The target is a DUF1987 domain-containing protein from Bacteroidota, possibly a single domain of it.

Target sequence: MDDLFLKKTFNSPEVEFLADTGELSMAGRSIPEDPGEFYDRLIEWIKDYFVNPANKTVLSIKLEYINSGSSKYLLELLRIMKINHENGKQVHVKWYFEDGDESIQELGQHYEQTVQLPFEHIEYS

Starting nanobody, numbered sequentially along the chain: QVQLQESGGGLVQAGGSLRLSCAASGSLADFDYMGWYRQAPGKQREFVAISTDTYTWYAGSVKGRFTISRDNAKNTVYLQMNSLEPEDTAVYYCNVFKDLKLYWGQGTQVTVSA

Here is the predicted structure of the unmutated complex.
Amino acid sequence: MDDLFLKKTFNSPEVEFLADTGELSMAGRSIPEDPGEFYDRLIEWIKDYFVNPANKTVLSIKLEYINSGSSKYLLELLRIMKINHENGKQVHVKWYFEDGDESIQELGQHYEQTVQLPFEHIEYS
Amino acid sequence: QVQLQESGGGLVQAGGSLRLSCAASGSLADFDYMGWYRQAPGKQREFVAISTDTYTWYAGSVKGRFTISRDNAKNTVYLQMNSLEPEDTAVYYCNVFKDLKLYWGQGTQVTVSA
Repeated sequence: MDDLFLKKTFNSPEVEFLADTGELSMAGRSIPEDPGEFYDRLIEWIKDYFVNPANKTVLSIKLEYINSGSSKYLLELLRIMKINHENGKQVHVKWYFEDGDESIQELGQHYEQTVQLPFEHIEYS
Repeated sequence: QVQLQESGGGLVQAGGSLRLSCAASGSLADFDYMGWYRQAPGKQREFVAISTDTYTWYAGSVKGRFTISRDNAKNTVYLQMNSLEPEDTAVYYCNVFKDLKLYWGQGTQVTVSA
């Protein structure tokens, strides 16, 4: 299955989903005008990926900013990760937040409490 | 600021039903999503149900027994709990997510006796 590469824009994160290694990353700002249009591609890729995933899947999320319209789609992406984890797939989440960014830090804690996946919360400066 | 008040908790026998209500101080249409969580004694708070404008999602332990719903005219979120089991005993919290902030109610106790 092909890897997914999306170029960073001012309003959307860089995306690098590597099927062979299970290293899935997104970084930047998530403020697209149409969050469904952006996130549906990621969601469909991840559904197809979990048909025959790598031995361990690590989703790394490093968002400088996220609007409320994006947050529910990110939750849906994490819900798909959870469904596959319950079916025996090995899944981990790395949640990056900038030092002092309580909003992004608290969002990560909310997602962890909701999906109950293995999370690592990583502060950076 | 959003204020939330849960009600409808109480003591019920196994196999029974309860409906929890969560009254919000603002319009439900202004929230990005809303949900129910619960915390049993000595355990972490756990997810029960979430409602967005595009989907609902339930914890596996309650799927098919619990239903989240809303009444926009009353600015109220509900949790209909059917076929209750002693393992459902917990304090139930509603929350809403608005503008990247979580707002929590103070909780309502549900106790399911054998």

All structures and effects on binding described here were computed, and none has been tested experimentally.

## Step 1: I50S, W57Q, N95D, L100W

In the binder's CDR2, I50 lay against the target's L75, and W57 covered R79, K82, T114 and V115. In CDR3, N95 grazed the target's H110 and L100 met I66. Predicted affinity fell sharply from the starting reference, and the variant could not be placed reliably. Lost hydrophobic surface may have contributed, but no single mutation could be blamed.

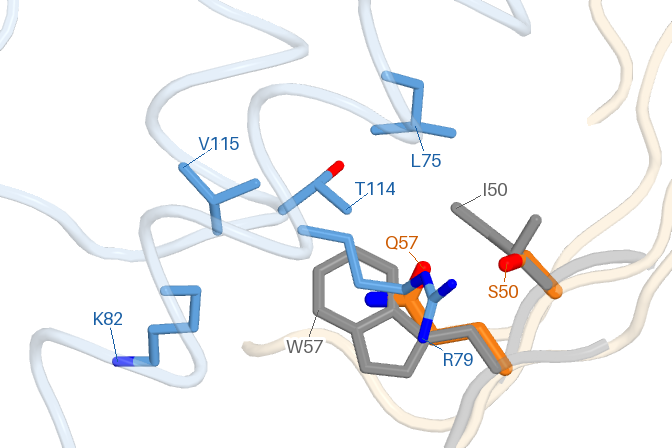
W57Q and I50S overlaid on the earlier pose near target L75, R79 and K82, with old side chains gray, new ones orange and target residues blue. These views use one predicted model apiece and draw its polar contacts as dashes; only those that persist from model to model count as bonds in the text.

## Step 2: W57L

This mutation alone replaced the tryptophan spanning the target's R79, K82, T114 and V115. Predicted affinity was lower. Leucine reached only R79, probably giving up the ring's broad coverage with nothing to compensate.

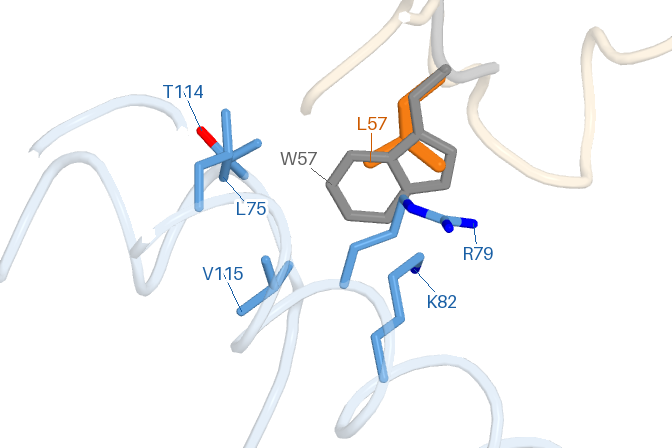
W57L beside target R79, K82, T114 and V115.

## Step 3: D32N, N95Q, F97N, L100N

D32 in CDR1 hydrogen-bonded to the target's S68. In CDR3, N95 brushed the target's H110, F97 contacted S71 and L107, and L100 touched I66. The result was a large predicted loss, with no dependable pose. Stripping nonpolar side chains from CDR3 was one possible cause.

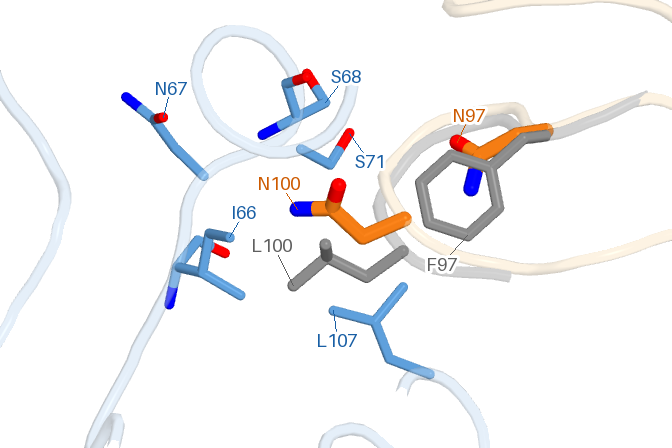
L100N and F97N overlaid on the earlier pose near target I66, S71 and L107.

## Step 4: D53P, Y55S, W57Y, F97Y

The binder's D53 formed a salt bridge with the target's K72, and Y55 hydrogen-bonded to the backbone at K72 and E76. W57 covered the target's R79 patch, while F97 met S71 and L107. Predicted affinity dropped steeply, and the binding position became uncertain. Removing a charge pair while stiffening CDR2 with proline may have hurt, though the effects were inseparable.

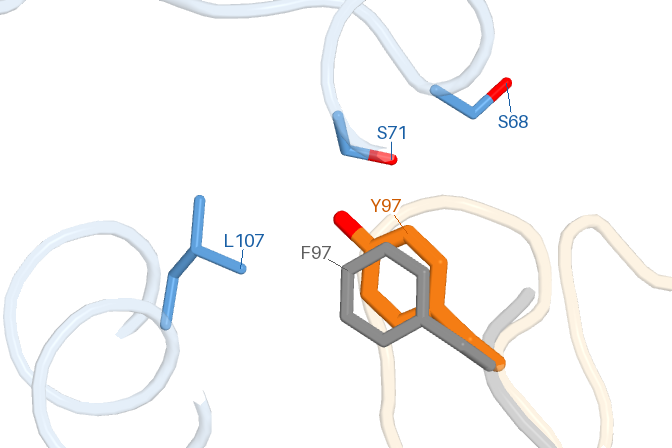
F97Y overlaid on the earlier pose near target S68, S71 and L107.

## Step 5: Y33W, Y55F, W57D, L100Q

Y33 in CDR1 touched the target's K72 and L75 and hydrogen-bonded to H110. The binder's Y55 lay along the target's E76, W57 over the R79 patch, and L100 against I66. Predicted affinity rose, and this variant became the reference.

W33 nestled among the target's S71, L75, L107, H110 and Y111, while F55 rested on L75, E76 and R79. D57 formed salt bridges with the target's R79 and K82, which the earlier leucine could not offer. Q100 met the target's Y65 and hydrogen-bonded to the I66 backbone. Fuller packing and complementary charges plausibly helped, but credit belonged to the set.

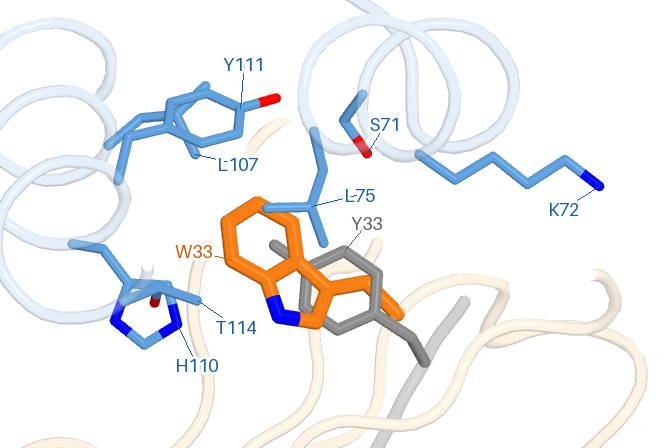
Y33W among target S71, L75, L107, H110 and Y111.

## Step 6: Q100R

Q100 in CDR3 contacted the target's Y65 and the backbone of I66. Predicted affinity was essentially unchanged, so glutamine stayed. Arginine kept Y65, added a salt bridge to the target's D101 and hydrogen-bonded through its own backbone to S103. These contacts apparently just offset the lost bond to I66.

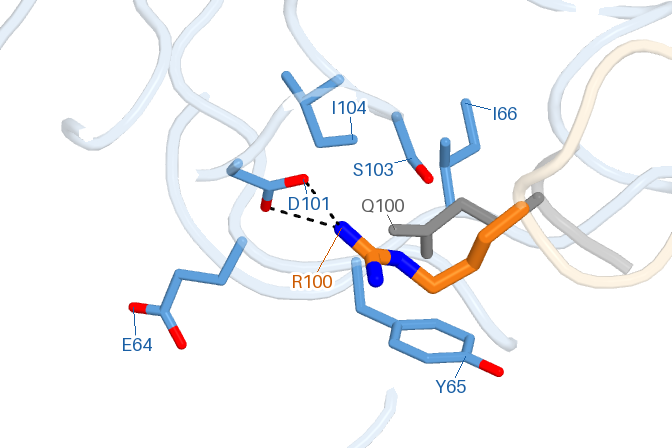
Q100R near target Y65, I66, D101 and S103.

## Step 7: L102N

L102 in CDR3 sat against the target's E106 and H110. The mutation brought a predicted loss. Asparagine hydrogen-bonded to H110 but left E106, and the binder's F97 lost touch with the target's S71. The new bond seemingly could not replace leucine's fit along this helix.

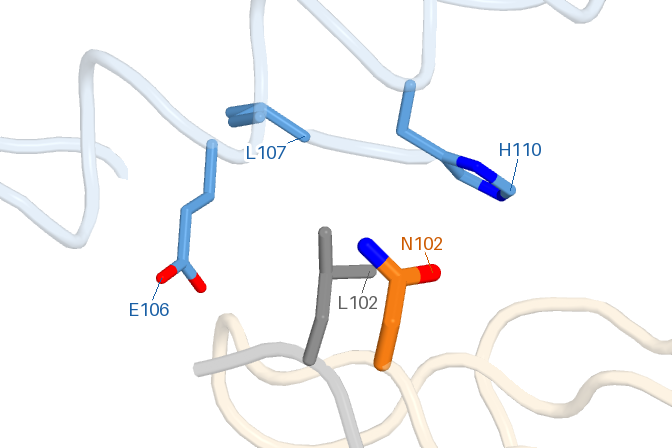
L102N beside target E106, L107 and H110.

## Step 8: F97L

The ring of F97 in CDR3 touched the target's S68, S71 and L107. With leucine, predicted affinity was higher, and the mutation joined the reference. L97 kept only L107, but the binder's D32 now reached the target's S71, D99 hydrogen-bonded to S68, and the Q100 backbone bonded to S103. The smaller side chain probably let its neighbors settle closer.

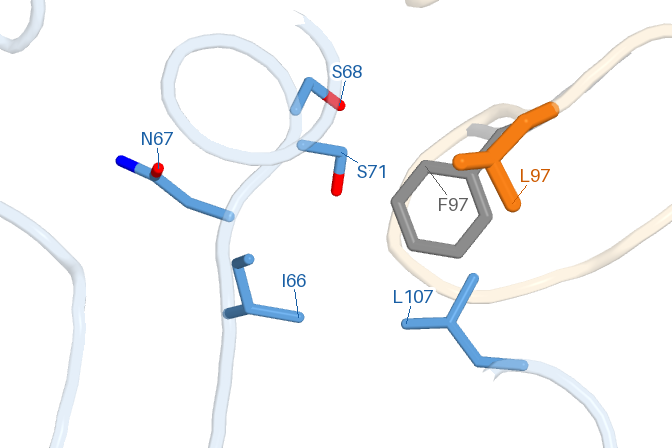
F97L near target S68, S71 and L107.

## Step 9: T52D

T52 in CDR2 leaned on the target's K72. Predicted affinity fell sharply. Despite its opposite charge, aspartate scarcely reached the lysine, and the binder's D53 also lost its packing there. A second carboxylate beside D53 may have disturbed the loop.

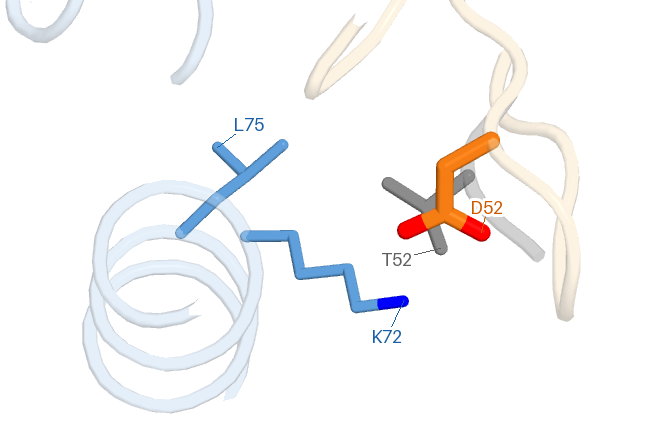
T52D near target K72 and L75.

## Step 10: T54Y, F55K, Y58Q, Q100S

In CDR2, T54 grazed the target's E76, F55 covered L75, E76 and R79, and Y58 brushed K82. The binder's Q100 contacted the target's Y65, I66, S103 and I104. Together the mutations gave a large predicted loss.

Y54 met the target's K72, K55 paired with E76 but abandoned L75 and R79, and Q58 made no lasting contact. S100 retained only Y65 and I66 on the target. Framework residues Y37 and R45 also lost contacts with the target's Q113. Reduced packing across several sites was a likely cause.

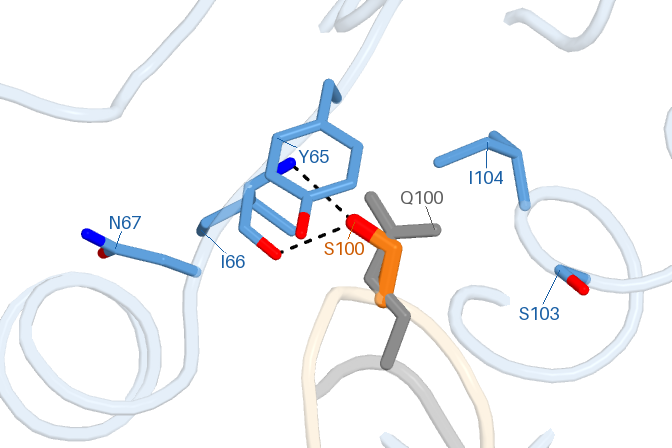
Q100S near target Y65, I66, S103 and I104.

## Step 11: L102D

The binder's L102, lying against the target's E106 and H110, was replaced with an acid. Predicted affinity was lower. Like asparagine, aspartate hydrogen-bonded to H110 and left E106, whose charge may have repelled it. The binder's Q100 also lost its bonds to the target's S103.

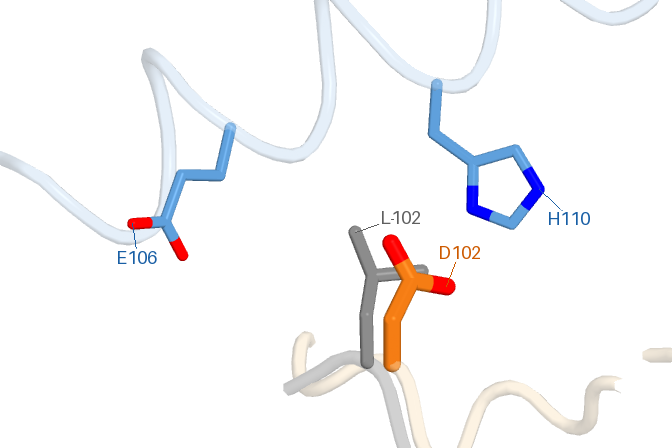
L102D beside target E106 and H110.

## Step 12: F55L

F55 in CDR2 spanned the target's L75, E76 and R79. Predicted affinity held about level, and the reference kept phenylalanine. Leucine lost E76 but retained the other contacts, suggesting that nonpolar coverage mattered more than aromaticity.

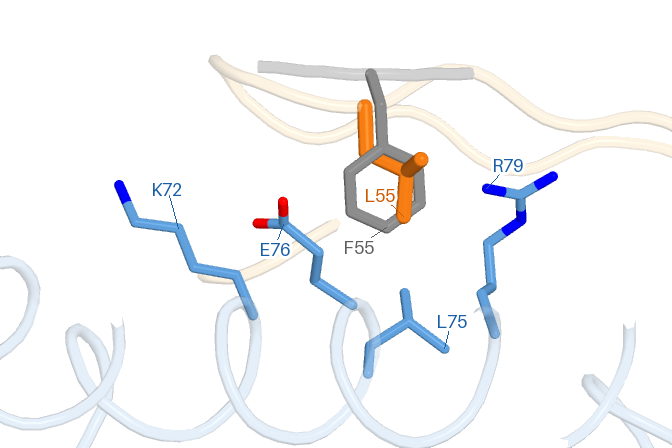
F55L near target L75, E76 and R79.

## Step 13: L102F

Here an aromatic ring replaced the binder's leucine against the target's E106 and H110. Predicted affinity fell. Phenylalanine touched L107 and H110 but not E106, and the binder's Q100 again lost its bonds to the target's S103. Every substitution so far had given up E106, so leucine's shape appeared to matter beyond its hydrophobicity.

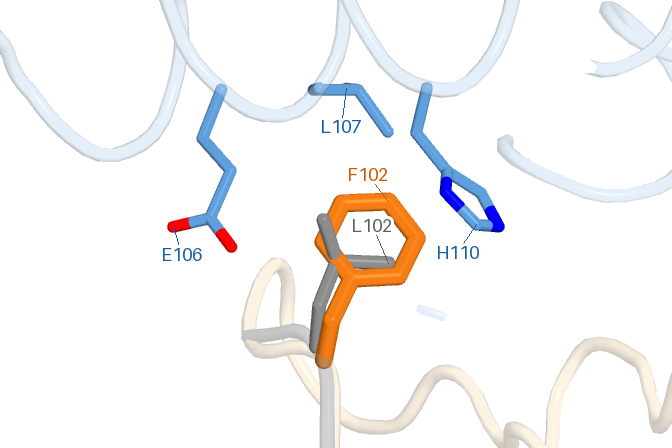
L102F beside target E106, L107 and H110.

## Step 14: T54R

T54 in CDR2 made only glancing contact with the target's E76. The mutation produced a predicted gain and was carried into the reference. Arginine formed salt bridges with the target's D40 and E76 and lay against Y73. Its length and charge probably recruited an acidic patch beyond threonine's reach. Elsewhere, the binder's D32 replaced D99 as hydrogen-bond partner to the target's S68.

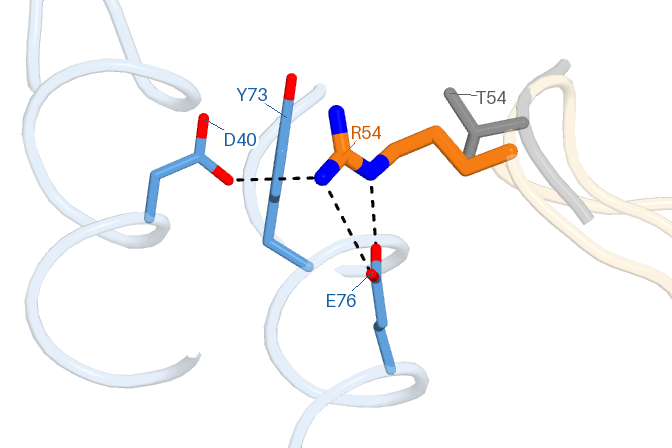
T54R near target D40, Y73 and E76.

## Step 15: D99R

D99 in CDR3 now only skimmed the target's S68. Reversing its charge left predicted affinity about the same, and aspartate was retained. Arginine was equally peripheral, which probably explained the indifference, although the binder's D32 lost its hydrogen bond to S68.

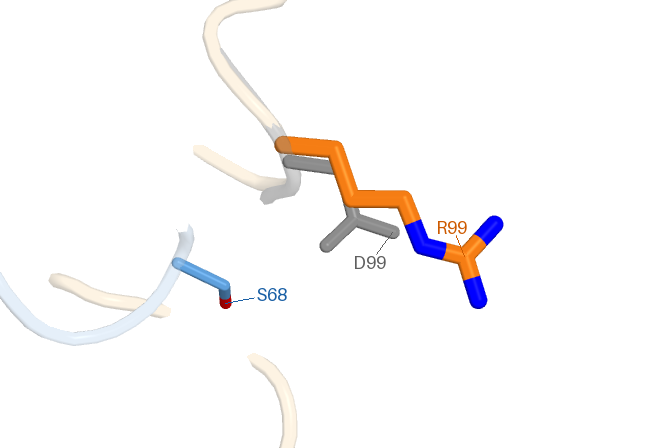
D99R near target S68.

## Step 16: D32T, F55D, T56Y, L102Y

The binder's D32 hydrogen-bonded to the target's S68 and the backbone of G69, S71 and K72. F55 covered the target's L75, E76 and R79, T56 grazed R79, and L102 met E106 and H110. Predicted affinity was far lower.

T32 kept the bond to the target's S68 but none to that backbone, where a carboxylate suited the exposed amides at the start of a helix. D55 and the Y56 backbone engaged the target's R79, yet both D55 and I50 were out of contact with L75. Y102 kept the target's E106 but lost H110. Any of these losses could have contributed.

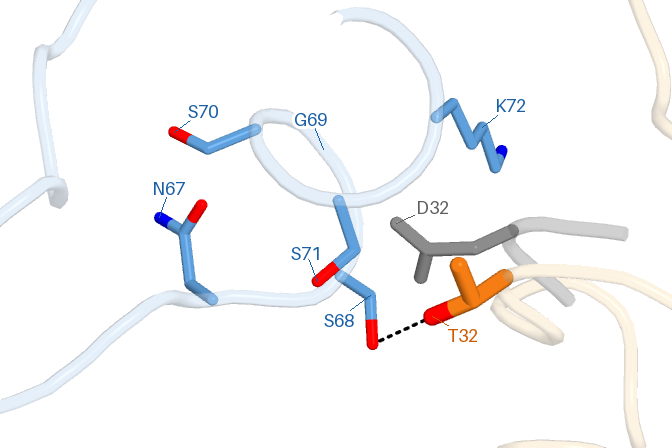
D32T near target S68, G69, S71 and K72.

## Step 17: R54V

The binder's R54 bridged the target's D40 and E76 and rested on Y73. Valine lowered predicted affinity, so arginine remained. The short, uncharged side chain made no salt bridges and hardly reached Y73 or E76, supporting the inference that reach and charge mattered here.

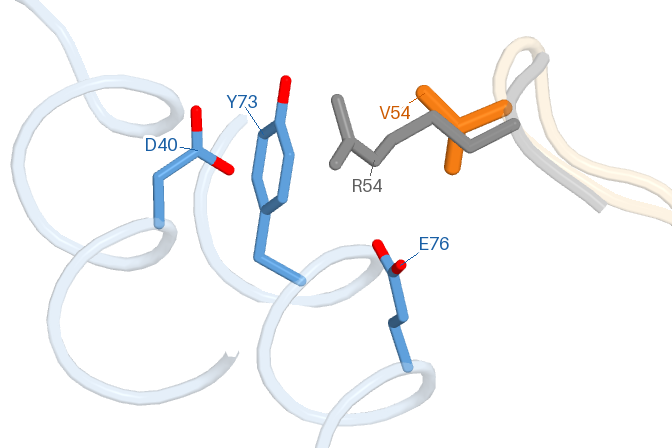
R54V near target D40, Y73 and E76.

## What the predictions favored

The best design was the reference from step 14, carrying Y33W, T54R, Y55F, W57D, F97L and L100Q. Its predicted affinity was far higher than at the start, and its interface was modeled with confidence.

Final sequence: QVQLQESGGGLVQAGGSLRLSCAASGSLADFDWMGWYRQAPGKQREFVAISTDRFTDYAGSVKGRFTISRDNAKNTVYLQMNSLEPEDTAVYYCNVLKDQKLYWGQGTQVTVSA

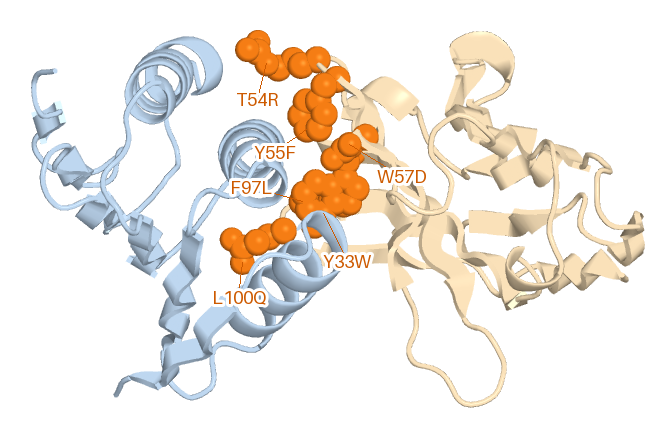
The final complex, with the target pale blue, the binder pale orange and the changed side chains as orange spheres.

The predictions favored a nonpolar center: a large aromatic at binder position 33 among the target's L75, L107, H110 and Y111, phenylalanine or leucine at 55 over L75, and leucines at 97 against L107 and 102 across E106 and H110. Around it, they favored matched charges, with the binder's R54 facing the target's D40 and E76, D53 facing K72, and D57 facing R79 and K82. The binder's D32 capped a target helix near G69, while glutamine or arginine served at 100. Support for W33 and D57 came from a combined step, and D32 and D53 were never changed alone.

The changes to avoid were aspartate at binder position 52, valine at 54, leucine at 57, and polar or bulkier side chains at 102. Charges at 55 appeared only in combinations with large predicted losses. Overall, the models favored polar contacts that added to close packing over those that displaced it.